# Designing a nanobody against PTPN20

The target is human tyrosine-protein phosphatase non-receptor type 20 (PTPN20).

Target sequence: IMQEFMALELKNLPGEFNSGNQPSNREKNRYRDILPYDSTRVPLGKSKDYINASYIRIVNCGEEYFYIATQGPLLSTIDDFWQMVLENNSNVIAMITREIEGGIIKCYHYWPISLKKPLELKHFRVFLENYQILQYFIIRMFQVVEKSTGTSHSVKQLQFTKWPDHGTPASADSFIKYIRYARKSHLTGPMVVHCSAGIGRTGVFLCVDVVFCAIVKNCSFNIMDIVAQMREQRSGMVQTKEQYHFCYDIVLEV

Starting nanobody, numbered sequentially along the chain: EVQLVESGGGVVQPGGSLRLSCAASGFTVSSYELYWYRQAAGIERELIASITSGGSTNYVDSVKGRFTISRDNSENTMYLQMNSLRAEDTGLYYCVKGYRSGYDSRYHLDYWGQGTLVTVSS

A model of the two together, with the target as the first chain:
Amino acid sequence: IMQEFMALELKNLPGEFNSGNQPSNREKNRYRDILPYDSTRVPLGKSKDYINASYIRIVNCGEEYFYIATQGPLLSTIDDFWQMVLENNSNVIAMITREIEGGIIKCYHYWPISLKKPLELKHFRVFLENYQILQYFIIRMFQVVEKSTGTSHSVKQLQFTKWPDHGTPASADSFIKYIRYARKSHLTGPMVVHCSAGIGRTGVFLCVDVVFCAIVKNCSFNIMDIVAQMREQRSGMVQTKEQYHFCYDIVLEV
Amino acid sequence: EVQLVESGGGVVQPGGSLRLSCAASGFTVSSYELYWYRQAAGIERELIASITSGGSTNYVDSVKGRFTISRDNSENTMYLQMNSLRAEDTGLYYCVKGYRSGYDSRYHLDYWGQGTLVTVSS
């Protein structure tokens, strides 16, 4: 496992970060050193405007799994985030962070605060229709209305609330249930998955989801290959050796 | 361009109070961890107080209960309220902006102000 992770760290991947490094886009990045590759970044609208988000396509056993890996939205990028979700027809958002951890803002509160007042965006209105608080994650049902057409889109957000401030969960059971629920909830578009930076916990989620799908189909899988594919499309996916080891720990528990 | 401009330093008697200000430009104070450091003559810079992006504060033991770090997001300014000042509080006070690397949990000190001098003398 350690040798596999070191090999992934040493691999020299070609790719450029010109869009994320533009002075006008620097305020749109939560971390100045975590940027999407130009070739795989998610464009916004016809002008292909910038958001810190990457398309991720993972191939295993001839099946393709499609995601958007992104940072936790900033106050200044909330409109962009919802535009991305809607333009890609995504119906599931997996949020693998609390808003504040250890006194540090990890992700801005980008959804409507209450059932009574929608979130007003430039082109959309987002309603919180229902929510359910479970022991390990919160389910929120949103209705997003495009102002110009009145067209309505349903989006389910699944917030995992039990990832520790440091390291990885001691027990994989709650995270396994969370991932399986997210997969069962998926209907359209890529799953939008984020934590704070959109590479660590997000990378673990994507890896384990692909492995679970492979197990269900009685197919082989290779965790190192899955992580290598992700890293080609968003730099640094699965940030730490502890997170990499946790991917194996989860698979062994299933 | 990121800039940090300290003000409010001066000469004060022991037991007195001062409020230091740090006007920030080129970034939003509520988005970053901010720090006050001080440097007495012949001594290395020492951390005095910090405030996280989420608003949590931390203080070195020698100033706990006497100093208060705060920020005003509408004025994009950080403050250090210094009460019950002592001679050993004399020094140059720096406002410091940090950033958190997305690749580790460590916070890095990014930009420093020029400092504002506080002298506590009888």

All structures and binding effects described here are computed predictions, not laboratory measurements.

## G102Y/S105E/R106T

The first mutant alters three residues in the binder's third hypervariable loop, CDR3. The starting design cannot be placed reliably on the target, so their contacts are unknown.

By the score, the mutant is just as poor, and the start remains the incumbent, the best design so far. The mutant's placement is also uncertain, and its replacements could be individually neutral or cancel one another.

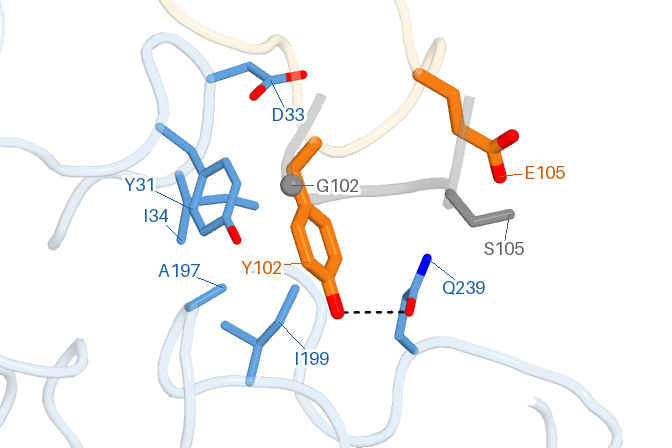
G102Y and S105E near target Y31, D33, I34 and Q239, with old side chains gray, new ones orange and target residues blue. Each close-up shows one of several predicted models, with close polar atoms joined by dashes; the discussion ignores those that don't recur across predictions.

## T52M

In CDR2, binder T52, whose contacts are likewise unknown, becomes a longer, nonpolar methionine. Predicted binding stays equally weak, and the replacement is dropped. No dependable interface emerges to explain why.

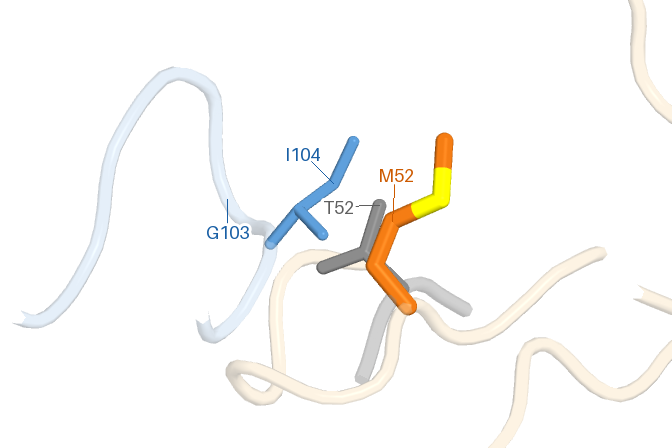
T52M with target G103 and I104.

## T28Y

This replacement puts an aromatic ring at binder T28, a CDR1 residue with no established partner. It is expected neither to help nor to hurt. The binder's position remains unresolved, and threonine stays.

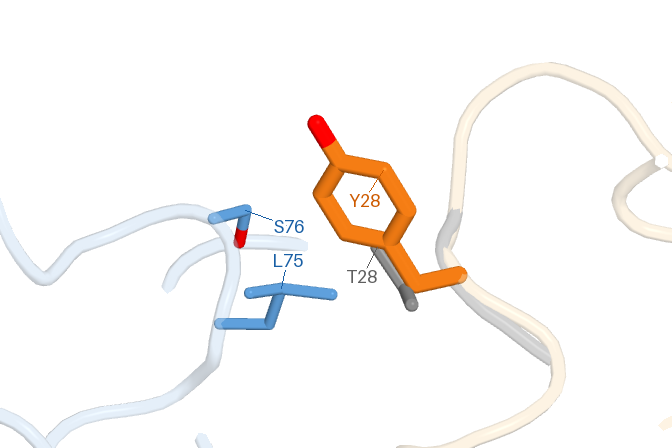
T28Y near target L75 and S76, with the old binder laid onto the new pose.

## S53W

Binder S53 in CDR2, also without known contacts, becomes tryptophan. The mutant scores as poorly as the incumbent and is set aside. A large nonpolar surface here is apparently not enough to settle the binder onto a site.

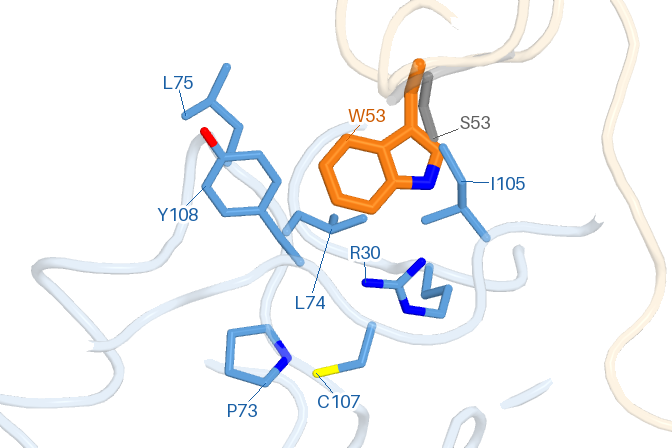
S53W among target R30, L74, I105 and Y108, with the old binder superimposed on the new pose.

## G102Y

Binder G102 in CDR3, its partners still undefined, now becomes tyrosine on its own. The replacement is expected to help, and this mutant becomes the incumbent.

Its placement is still too uncertain to credit any contact. Since the same tyrosine brings no gain alongside S105E/R106T, one or both of those replacements probably offset it.

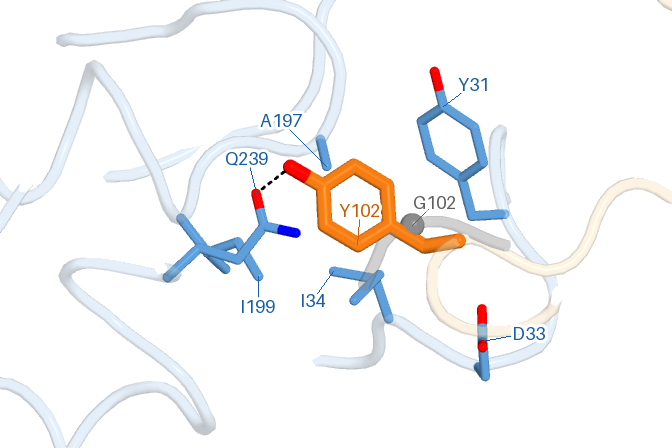
G102Y with target Y31, D33, I34, A197, I199 and Q239.

## T28V/S56H

Binder T28 trades its hydroxyl for a methyl group, while S56 in CDR2 becomes histidine. Neither has contacts that can be trusted. The score is essentially unchanged, so neither replacement is kept, and there is still no reliable complex to interpret.

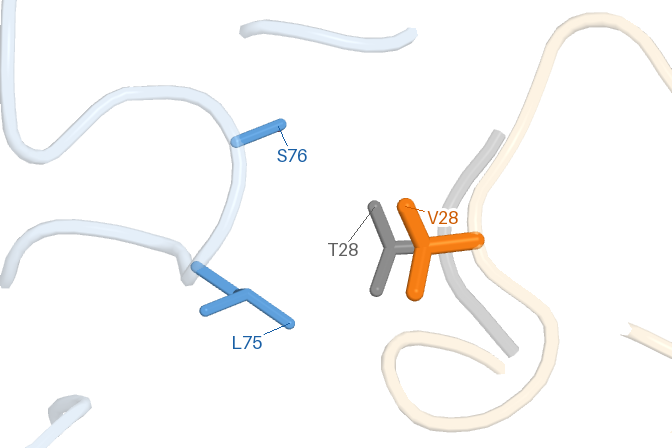
T28V beside target L75 and S76.

## H108Y

Binder H108, a CDR3 residue with no known partner, exchanges its imidazole ring for a phenol. The mutant is about level with the incumbent by the score and is not carried forward. How it sits on the target remains unclear.

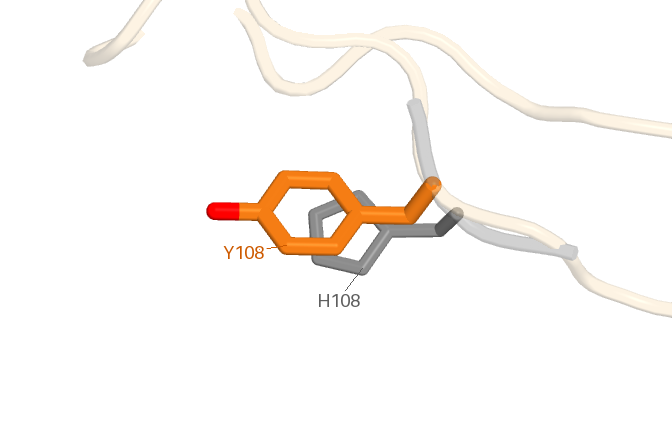
H108Y, with no target residue close enough to draw.

## D104G

This replacement removes the acidic side chain of binder D104 in CDR3, whose contacts are unresolved. It is expected to hurt, so aspartate stays. No contact explains the loss, although glycine may make the loop more flexible and costlier to order.

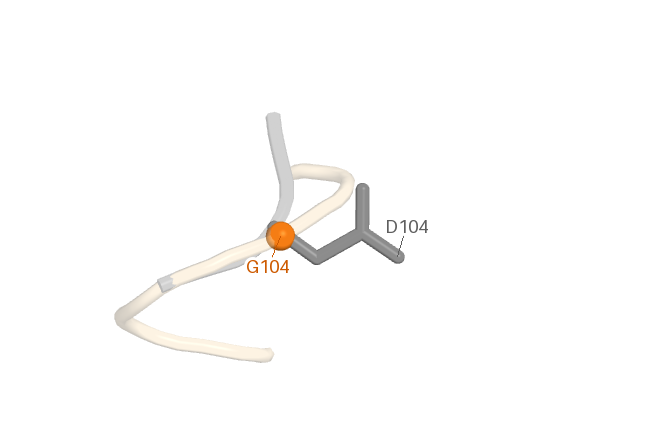
D104G, with no target residue near enough to show.

## S31D/Y102G/H108Y

Binder S31 in CDR1 becomes aspartate, Y102 reverts to glycine, and H108Y returns. None of the old residues has a dependable contact. The combination is superior by the score and becomes the incumbent, differing from the start by S31D/H108Y.

A credible interface now appears. Binder D31 rests against target L74 and hydrogen-bonds to the backbone of L75 and S76 and to the S76 side chain. The backbone of binder G102 hydrogen-bonds to target D33 and Q239, while binder Y108 makes no lasting contact.

A carboxylate is well suited to accepting hydrogen bonds from backbone amides and a serine hydroxyl, so D31 is a plausible anchor. This mutant does not isolate its contribution, however.

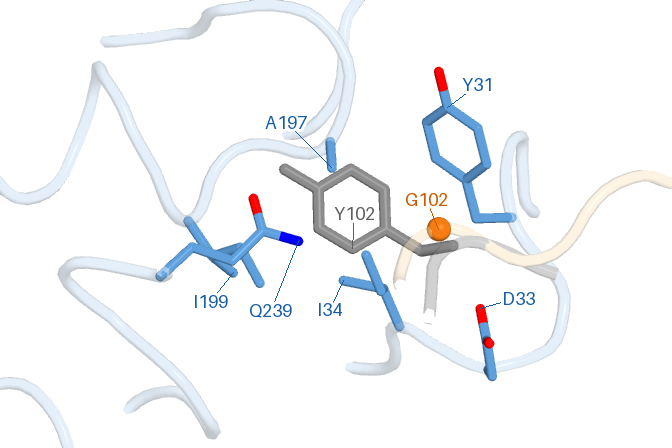
Y102G with target Y31, D33, I34, I199 and Q239.

## Y103K

Binder Y103 in CDR3, which lies against target D33, I34 and I199, becomes lysine. Predicted binding is about the same, and tyrosine is retained.

K103 touches target D33 and hydrogen-bonds to it through its own backbone, but loses both isoleucines and forms no salt bridge. Elsewhere, binder E1 gains contact with target P23 and a hydrogen bond to the S24 backbone. These gains may balance the lost nonpolar packing.

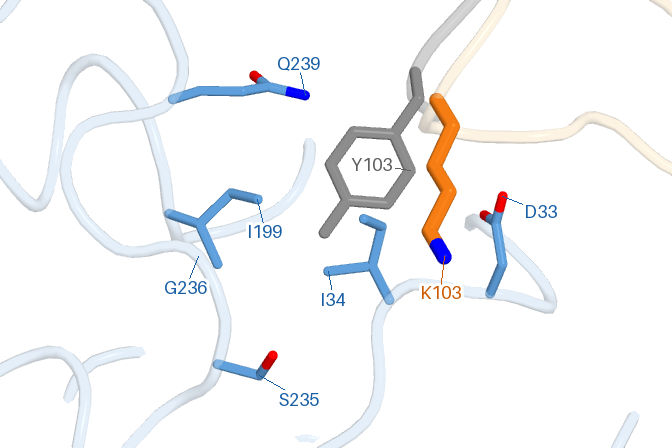
Y103K near target D33, I34 and I199.

## S101T/G102Y

Two CDR3 neighbours change together. Binder S101 hydrogen-bonds to target D33, and the G102 backbone bonds to target D33 and Q239. The pair is expected to help greatly, and the mutant takes over as incumbent.

Binder Y102 keeps the backbone bond to target D33, hydrogen-bonds to Q239, and nestles among Y31, I34, A197, I199 and Q239. Binder T101 presses against target D33 in place of serine's hydrogen bond, while binder Y103 exchanges its packing on D33 for a backbone hydrogen bond.

Tyrosine probably suits this pocket because its ring covers nonpolar surface and its hydroxyl can meet a polar partner. That agrees with the earlier benefit of G102Y alone, though the share due to S101T is unknown.

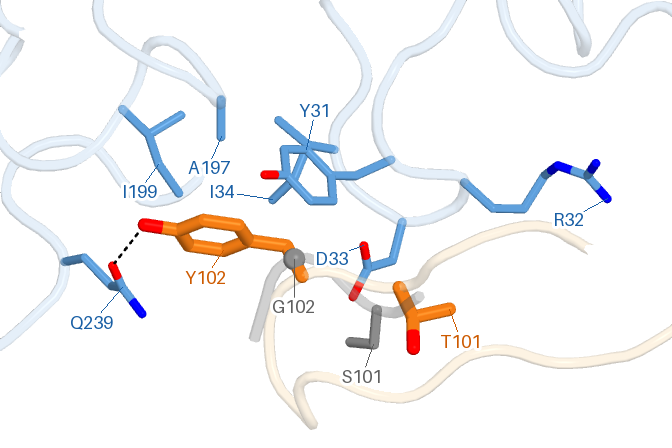
S101T/G102Y among target Y31, R32, D33, I34, A197, I199 and Q239.

## D31E/G54S/S105E

Binder D31, which touches target L74 and L75 and hydrogen-bonds to L75 and S76, grows by one methylene. Binder G54 in CDR2, which only grazes target I105, becomes serine, and binder S105, with no persistent contact, becomes glutamate. The mutant is far inferior by the score and is discarded.

E31 preserves the hydrogen bonds and adds packing against target S76 and Y108. Binder S54 meets target I105 and bonds to the G103 backbone, and the backbone of binder S30 bonds to target Y108. However, binder V2, T28 and Y103 lose their packing against target E27, L75 and I199, respectively. The larger side chains may gain local contacts by displacing the rest of the binder.

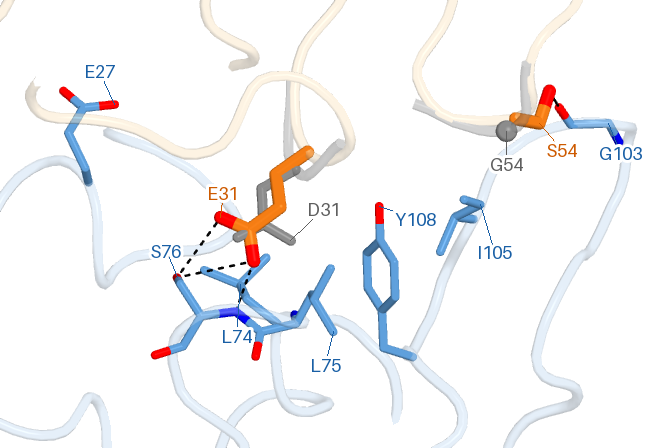
D31E and G54S with target E27, L74, L75, S76, G103, I105 and Y108.

## F27Y/D31F

In CDR1, binder F27, which leans on target E27, gains a hydroxyl. Binder D31, the partner of target L74 to S76, becomes phenylalanine. These replacements are expected to hurt badly, and the incumbent stands.

The binder can no longer be placed with confidence. Phenylalanine's side chain cannot make aspartate's hydrogen bonds, which is a likely cause, but F27Y may also contribute.

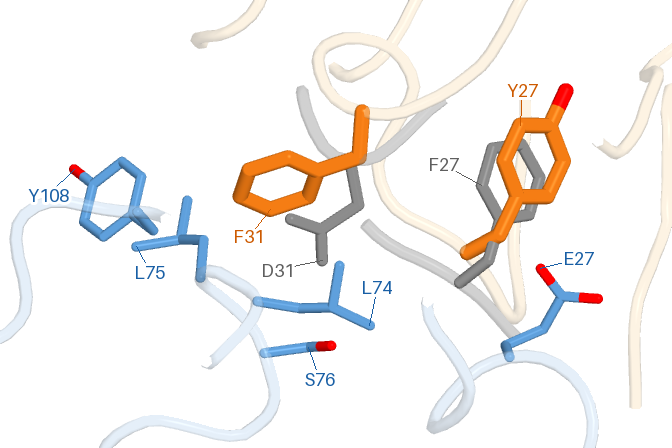
F27Y/D31F near target E27, L74, L75 and S76.

## D31E/G54S

Binder D31, bonded to target L75 and S76, and binder G54, brushing target I105, are replaced again, now with binder S105 intact. By the score, the result is far inferior to the incumbent, so S105E is not needed for a large loss.

Binder E31 again keeps its hydrogen bonds, and S54 reaches target G103 and I105. Meanwhile, binder V2 and F27 lose target E27, and binder T28 loses target L75. A shift of the binder again seems likely, although the two replacements cannot be judged separately.

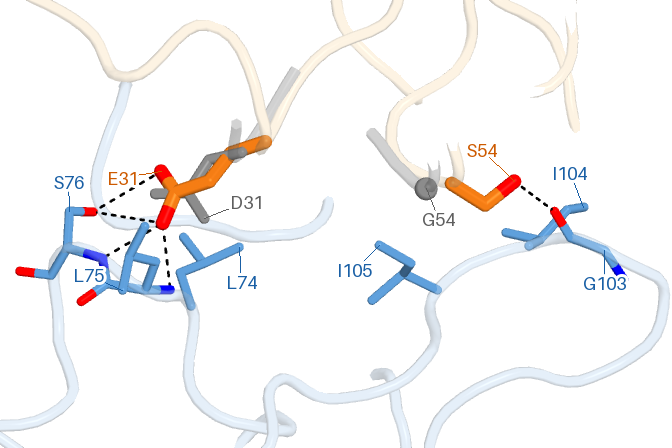
D31E/G54S with target L74, L75, S76, G103, I104 and I105.

## The resulting design: S31D/S101T/G102Y/H108Y

The best design overall comes from the S101T/G102Y mutant. It is far superior to the start by the score, and its interface is predicted with moderate confidence.

Final sequence: EVQLVESGGGVVQPGGSLRLSCAASGFTVSDYELYWYRQAAGIERELIASITSGGSTNYVDSVKGRFTISRDNSENTMYLQMNSLRAEDTGLYYCVKGYRTYYDSRYYLDYWGQGTLVTVSS

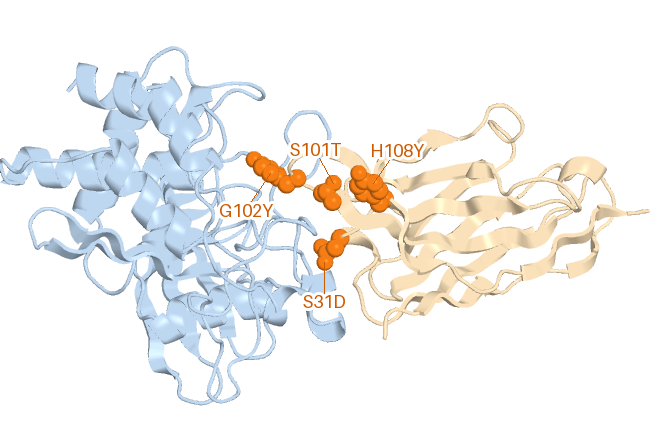
The final complex, with the target pale blue, the binder pale orange and side chains that differ from the start as orange spheres.

## What PTPN20 wants from a binder

The predictions favor tyrosine at binder position 102, in the pocket formed by target Y31, I34, A197, I199 and Q239. They also favor designs with a short hydrogen-bond acceptor, aspartate, at binder position 31, facing the target's L74 to S76 loop.

Around these positions, binder Y99 to Y103 follow target Y31 to I34, using packing and backbone hydrogen bonds. Binder V2, F27 and Y32 gather around target E27. Binder K97 and D110 form salt bridges with target E27 and R32, respectively, though each also lies near a like charge and neither is varied. Binder position 103 tolerates lysine, and position 108 has no steady partner.

The predictions disfavor glycine at binder position 104 and the combinations that enlarge position 31, D31E/G54S and F27Y/D31F. Extra contacts at one spot appear to be worth little when packing is lost elsewhere.